The target is a PIN domain-containing protein from Katanobacteria.

Target sequence: MDIFIDASAFIALWNADDTNHKAAITKSQTLVQENAQVFTSNIVVCEVLTVLSLRISKQKALEFGETVFDNGLNVVLIDEDLQHDSWEIFRKIAGKNVSFFDCTAFALMQSVDVKKVFSFDQDFKKQGFYLV

Starting nanobody, numbered sequentially along the chain: QVQLVESGGGLVQAGDSLRLSCAASGRRIFIPYIGWFRQAPGKERERVASIMILAGIKDYADSVKGRFTISRDNAKRTLYLQMNTLKPEDTAVYYCAAKAQSGVIYWGQGTQVTVSS

Computed backbone of the complex, before any changes:
């Protein structure tokens, strides 16, 4: 597992009107060309399904879900230990714009010693991760 | 590990349609790139159609745009190529291929498509 995929990247890929859509497509092509070992979390998947359903359509969310659940993408479960770590990170970060969802990603990436993230959210860079 | 088996090829006349199938079996691993390739006698293997899985993007060779459609059925682990308005120039062995995250490419053994004028 080398690169974590954040919700902002999936949303950009699956929403053609997203400001980052073209950039997301280019980055995903590069990741395939470089044989990147990508993974995400169940919390990211939940967030993306919800955002796509509410902001675009139920049909788009279903298409995303079928792609993720039926193609063997590595989706790591945020268990009780990671949830506890996420809560500790959330308590310590002062900004109102850093979501608990982001904190689950920070906790997971720290626990598996992954430094690289496919994301358009600058909060990852602020936490010491490398945006791909 | 992953096995790919093509079917649906055959001898047809120009203007006809064929539907190729590629059934996957073996371990379920993430395949970020999957597609159809073909090799005509005396020519190099060329990409016909492909899907980038994370984005759901389909891409086609210029020579088949508008005539061929790639699709898949995830529940059946099957990739399809619908080939309409076939031309003698489409005569080739058609292969499905899947690129794993490791960079390993799994190939099927191919299915012959022959289009007579």

All structures and outcomes here are computed predictions, and none has been measured.

## Trial 1: Position 53

The binder's Ile53, in CDR2, packs against target Asn71. Assume serine is introduced in place of Ile53. Is binding predicted to drop?

No, it is predicted to rise, and the mutation is carried forward. Ser53 hydrogen-bonds to Asn71, and binder Arg28 gains a hydrogen bond to the backbone of target Asp70. A small hydroxyl probably suits the asparagine's polar amide better than a hydrocarbon does.

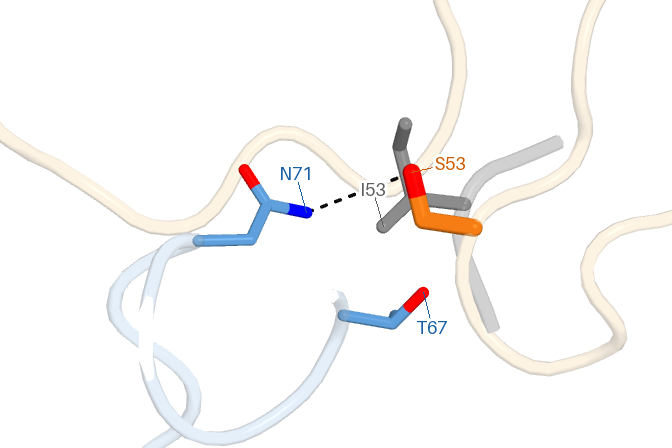
Serine in place of Ile53 near Thr67 and Asn71, with the old side chain gray, the new one orange and target residues blue. Only one of the repeated predictions is pictured each time, with dashes for its possible hydrogen bonds; the description keeps to bonds found in a majority of the models.

## Trial 2: Position 30

Binder Phe30, in CDR1, rests on the target loop formed by Asn71, Gly72 and Leu73. Does glutamine in place of Phe30 enhance predicted binding?

No, it sharply reduces it, and Phe30 stays. The binder no longer has a reliable modelled position on the target, so no new contacts can be described. The flat ring likely provides an anchor that a flexible, polar side chain cannot.

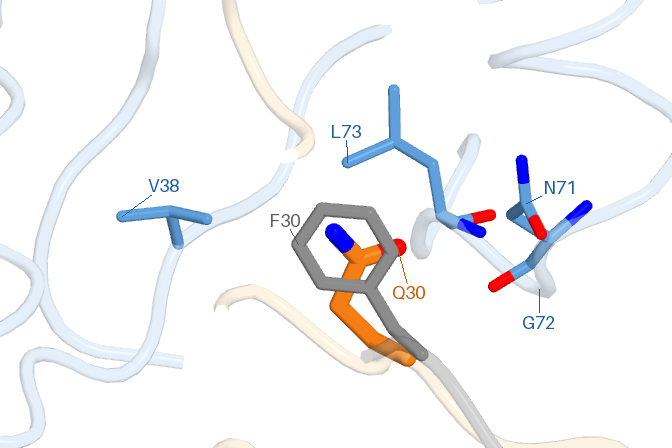
Glutamine in place of Phe30, with target Val38, Asn71, Gly72 and Leu73.

## Trial 3: Position 99

In CDR3, binder Lys99 hydrogen-bonds to target Asn35 and to the backbone of Val32. Does glycine in place of Lys99 make this a weaker predicted binder?

Yes, much weaker, so Lys99 is retained. Gly99 makes no consistent contact, and binder Gln101 loses its hydrogen bond to the backbone of target Val38. Removing the long side chain and adding backbone flexibility probably loosens CDR3's hold.

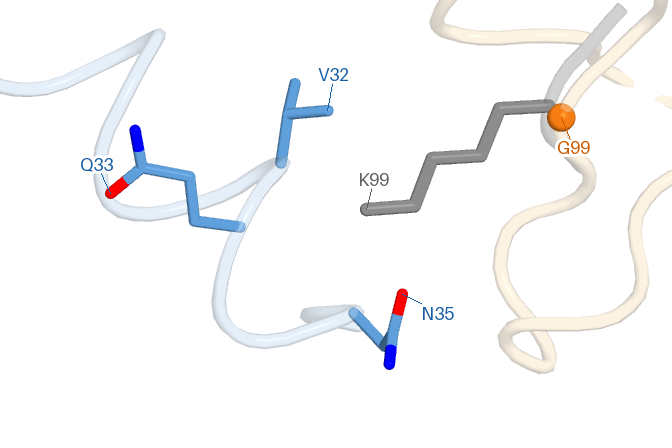
Glycine in place of Lys99, with target Val32, Gln33 and Asn35.

## Trial 4: Position 57

Binder Ile57, in CDR2, lies against Ile25 on a target helix. What is the predicted verdict on leucine in place of Ile57?

It is favorable, with stronger modelled binding, and Leu57 joins Ser53 in the best design so far. The leucine only grazes target Ile25 and Gln29, so the contacts do not explain the gain. Branching farther from the backbone may let it settle more comfortably.

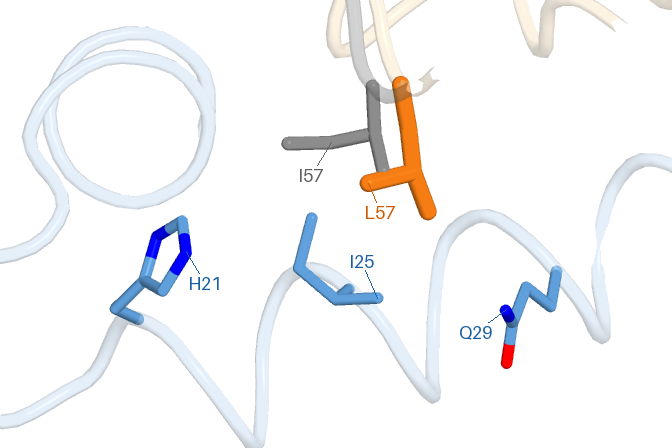
Leucine in place of Ile57, with target His21, Ile25 and Gln29.

## Trial 5: Position 52

The binder's Met52, also in CDR2, packs along the same helix at Ser28, Gln29 and Val32. With leucine in place of Met52, is predicted binding worse than in the best design so far?

No, it is better, and Leu52 is carried forward too. It touches those three residues and Ile25 only lightly, while binder Leu54 gains packing on target Phe10. The shorter side chain may help its neighbor seat against that hydrophobic ring.

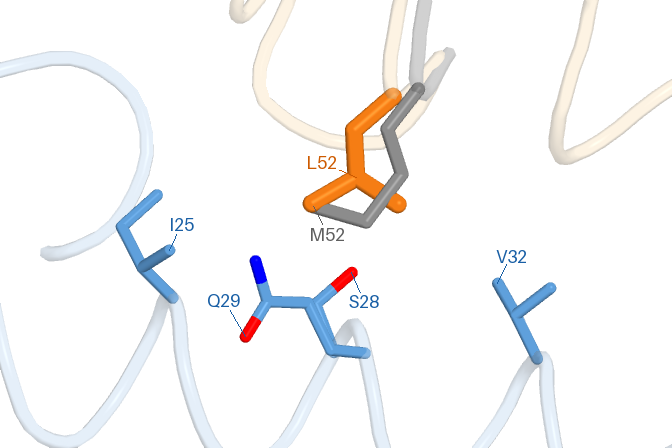
Leucine in place of Met52, with target Ile25, Ser28, Gln29 and Val32.

## Trial 6: Position 54

Binder Leu54, in CDR2, contacts target Ile5 and Phe10, and its backbone hydrogen-bonds to Trp14. Does phenylalanine in place of Leu54 undermine what the best design so far does well?

Yes, predicted binding falls, and leucine stays. Phe54 keeps Ile5 and the backbone bond but trades Phe10 for Ser28, Val32 and Val38, while binder Pro32 picks up target Val32. Despite the extra contacts, the ring appears to match this hydrophobic site's shape less well.

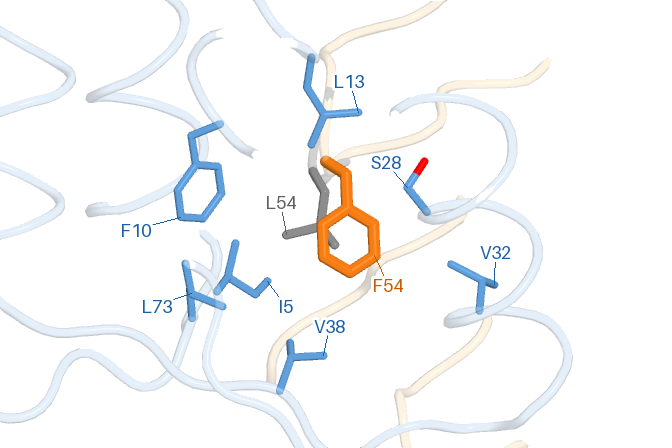
Phenylalanine in place of Leu54, with target residues including Ile5, Phe10, Ser28, Val32 and Val38.

## Trial 7: Position 103

Binder Gly103, in CDR3, just brushes Asn35 in a target loop. Assume phenylalanine is introduced in place of Gly103. Is binding predicted to drop?

Yes, it is, and the mutation is discarded. Phe103 also only brushes Asn35, and binder Lys99 now packs on target Val32 instead of hydrogen-bonding to its backbone. The large ring probably finds little to cover beside this polar residue.

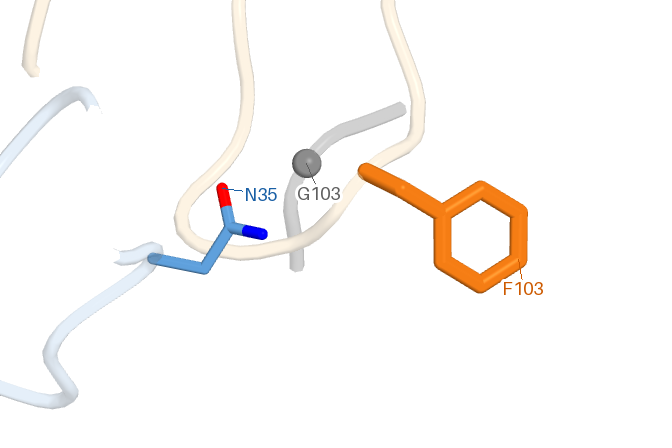
Phenylalanine in place of Gly103, with target Asn35.

## Trial 8: Position 103

Does proline in place of the binder's Gly103, with its faint contact to target Asn35, enhance predicted binding?

No, it is essentially unaltered, so glycine remains. Pro103 packs on Asn35, binder Pro32 and Lys99 pack on target Val32, and binder Leu52 packs on Gln29. Binder Arg28 and Lys99 lose their hydrogen bonds to the target backbone, so gains and losses may cancel. That Lys99 bond also disappears with phenylalanine, suggesting its loss alone does not explain the previous drop.

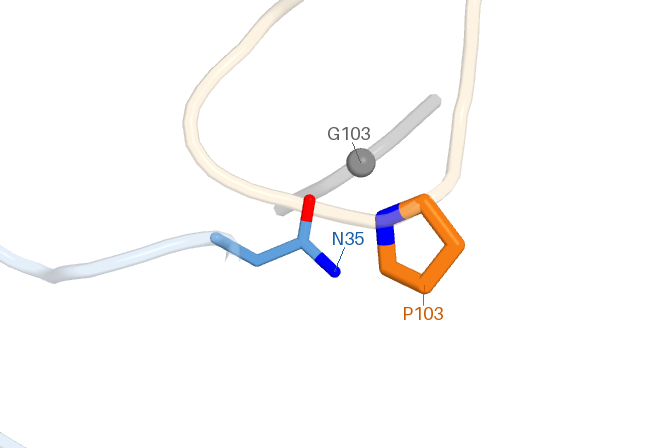
Proline in place of Gly103, with target Asn35.

## Trial 9: Position 29

Binder Ile29, in CDR1, has only marginal contact with target Asn71. Does leucine in place of Ile29 make this a weaker predicted binder?

No, modelled binding is about the same, and Ile29 is kept. Leu29 meets Asn71 just as faintly. This side chain probably sits too far from the target for a change in branching to matter.

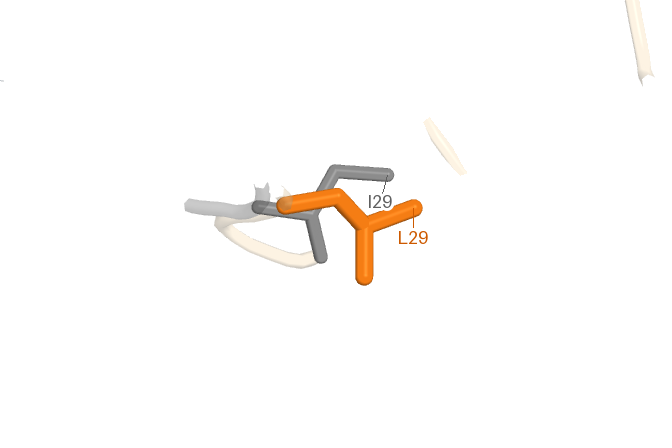
Leucine in place of Ile29, with no target residue close enough to draw.

## Trial 10: Position 56

The binder's Gly56, in CDR2, grazes Trp14 on a target helix. What is the predicted verdict on lysine in place of Gly56?

It is unfavorable, with weaker modelled binding, and the mutation is dropped. Lys56 packs on Trp14 and binder Leu52 on target Val32. However, binder Ser53 loses its hydrogen bond to Asn71, Leu54 leaves Phe10, and framework Asn74 loses its bond to the backbone of target Glu66. Accommodating lysine seems to disturb more than it adds.

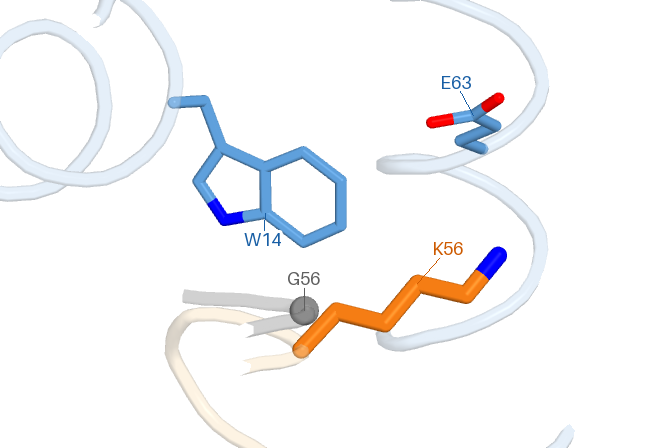
Lysine in place of Gly56, with target Trp14 and Glu63.

## Trial 11: Position 56

Binder Gly56 again starts in slight contact with target Trp14. With tyrosine in place of Gly56, is predicted binding worse than in the best design so far?

No, the two are comparable, and glycine stays. Tyr56 packs on Trp14, and binder Ser53 again loses its bond to target Asn71. Unlike lysine, tyrosine preserves the contacts of binder Leu54 and Asn74, which may be why it breaks even.

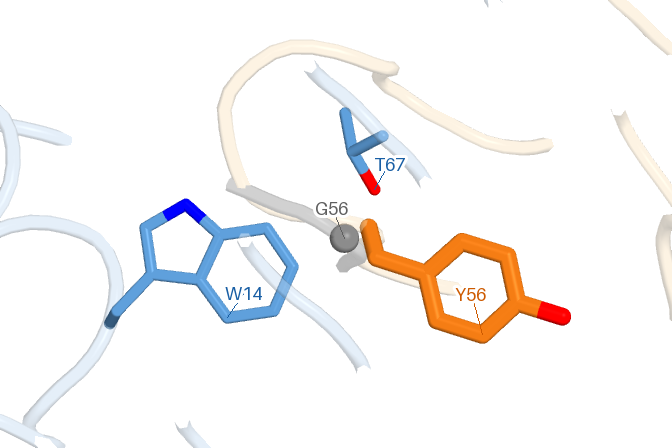
Tyrosine in place of Gly56, with target Trp14 and Thr67.

## Trial 12: Position 33

Binder Tyr33, in CDR1, leans on target Val32. Does glutamine in place of Tyr33 undermine what the best design so far does well?

No, it keeps pace in predicted binding, though it is not adopted. Gln33 hardly reaches Val32, and binder Lys99 loses its hydrogen bond to target Asn35. Neither that bond nor the tyrosine's packing appears essential.

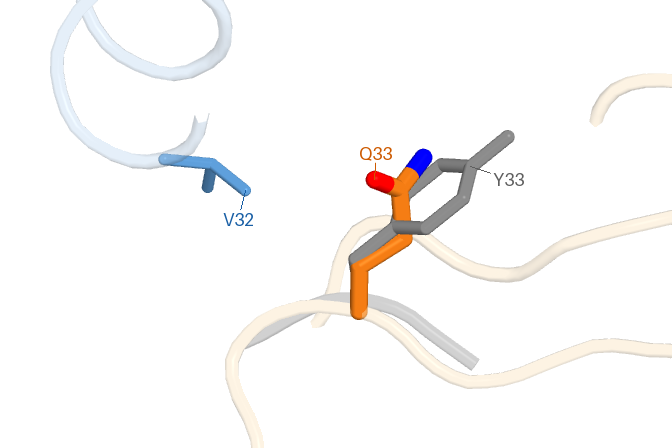
Glutamine in place of Tyr33, with target Val32.

## Trial 13: Position 53

The binder's Ser53 hydrogen-bonds to target Asn71. Assume glycine is introduced in place of Ser53. Is binding predicted to drop?

Yes, it is predicted to fall, so serine is retained. Gly53 merely skims target Thr67. Binder Leu52 gains packing on Gln29, but Arg28 loses its bond to target Asp70 and Leu54 slips off Phe10. Since serine outperforms both isoleucine and glycine, its advantage probably combines a hydroxyl with a size that keeps the loop well seated.

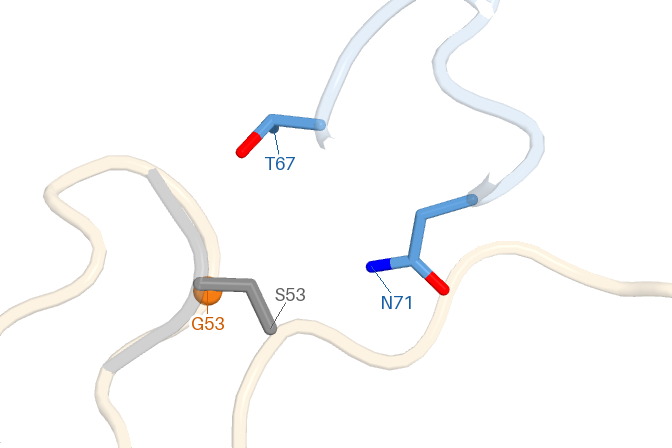
Glycine in place of Ser53, with target Thr67 and Asn71.

## Trial 14: Position 28

In CDR1, binder Arg28 hydrogen-bonds to the backbone of target Asp70. Does alanine in place of Arg28 enhance predicted binding?

No, it reduces it greatly, and arginine stays. Ala28 has no lasting contact, binder Leu54 loses target Phe10, and binder Asn74 loses its bond to the Glu66 backbone. Arginine's reach and positive charge may help orient the binder at these acidic residues. Its hydrogen bond alone is an unlikely explanation, since the Pro103 variant loses that bond without a net penalty.

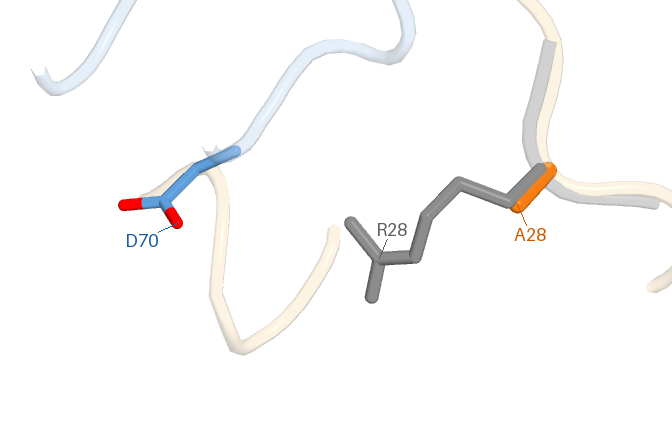
Alanine in place of Arg28, with target Asp70.

## Trial 15: Position 29

Binder Ile29 sits at the fringe of target Asn71. Does valine in place of Ile29 make this a weaker predicted binder?

No, modelled binding hardly changes, and isoleucine remains. Val29 keeps the same faint contact. Three aliphatic side chains perform alike here, suggesting that the position contributes little directly to the interface.

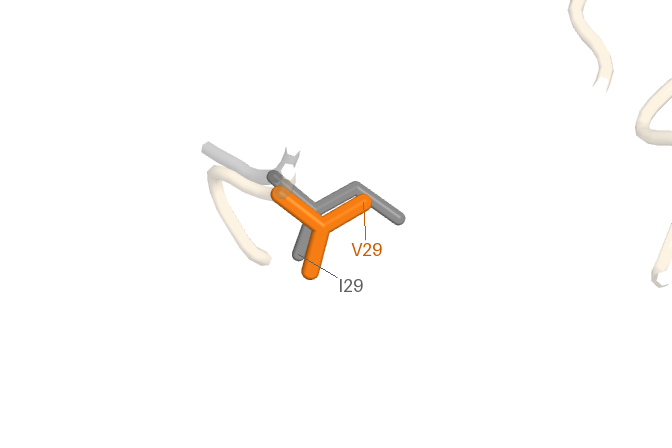
Valine in place of Ile29, with no target residue near enough to show.

## Trial 16: Position 54

Binder Leu54 packs against target Ile5 and Phe10, with a backbone hydrogen bond to Trp14. What is the predicted verdict on isoleucine in place of Leu54?

It is unfavorable, with weaker modelled binding, so leucine is kept. Ile54 retains the backbone bond but packs on Leu13 and Ser28 instead. Binder Leu52 gains target Val32, while Arg28 loses its bond to Asp70. The two isomers are the same size, so branching next to the backbone probably spoils the fit.

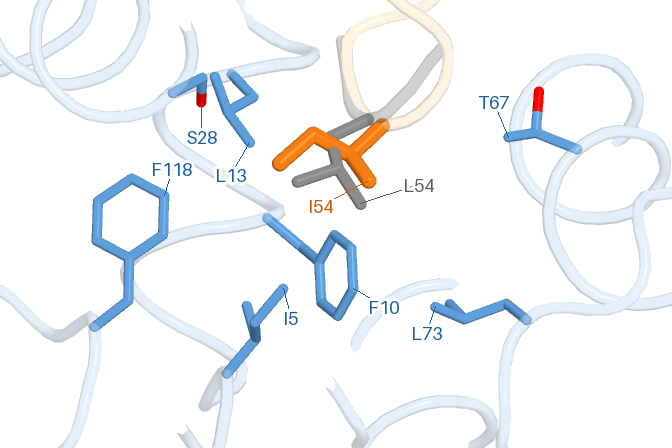
Isoleucine in place of Leu54, with target residues including Ile5, Phe10, Leu13 and Ser28.

## Trial 17: Position 54

Binder Leu54 still spans target Ile5 and Phe10 and bonds to Trp14 through its backbone. With valine in place of Leu54, is predicted binding worse than in the best design so far?

Yes, far worse, and the mutation is rejected. Val54 keeps the backbone bond but packs only on Leu13. It shares isoleucine's branching and is a carbon smaller, so it likely leaves the site underfilled. All three replacements lose Phe10, which points to that contact's importance.

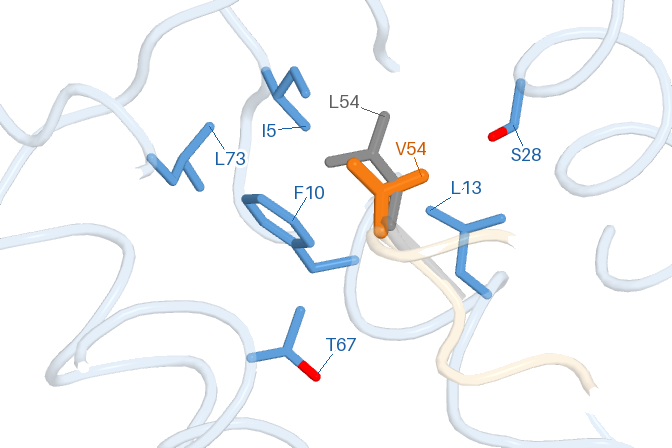
Valine in place of Leu54, with target residues including Ile5, Phe10 and Leu13.

## What this target wants from a binder

The best design overall carries leucine in place of Met52, serine in place of Ile53 and leucine in place of Ile57, all in CDR2. It is predicted to bind far better than the starting nanobody, and its interface is modelled with confidence.

Final sequence: QVQLVESGGGLVQAGDSLRLSCAASGRRIFIPYIGWFRQAPGKERERVASILSLAGLKDYADSVKGRFTISRDNAKRTLYLQMNTLKPEDTAVYYCAAKAQSGVIYWGQGTQVTVSS

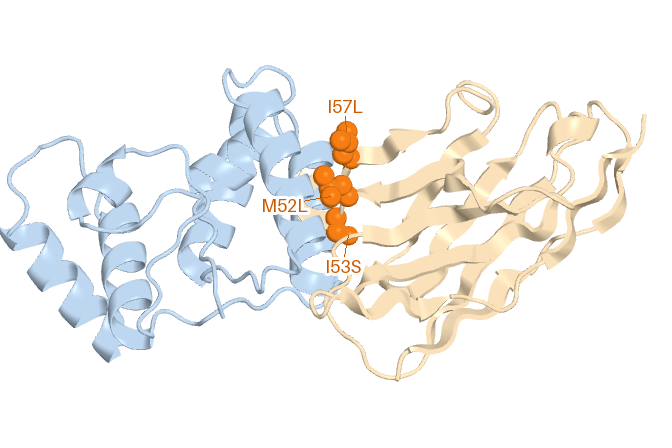
The whole final complex, with the target pale blue, the binder pale orange and the side chains that differ from the start as orange spheres.

The predictions favor two hydrophobic anchors on the binder: Phe30 over target Val38 and the Asn71 to Leu73 loop, and Leu54 against target Ile5 and Phe10. Along the target helix from Ile25 to Val32, they favor leucines at binder positions 52 and 57.

For polar contacts, they favor the binder's small Ser53 at target Asn71, its long, basic Arg28 at Asp70, and Lys99 at Val32 and Asn35. Binder Gln101 and framework Arg72 and Asn74 also form hydrogen bonds, although no trial tests those positions.

Binder positions 29 and 33 tolerate the mutations tried, and replacing the glycines at 56 and 103 brings no predicted gain. The predictions argue against glutamine at 30, stripping back the side chains at 28, 53 or 99, a ring or a beta-branched residue at 54, lysine at 56 and phenylalanine at 103. Overall, they favor side chains that fit without displacing their neighbors over those that simply add contacts.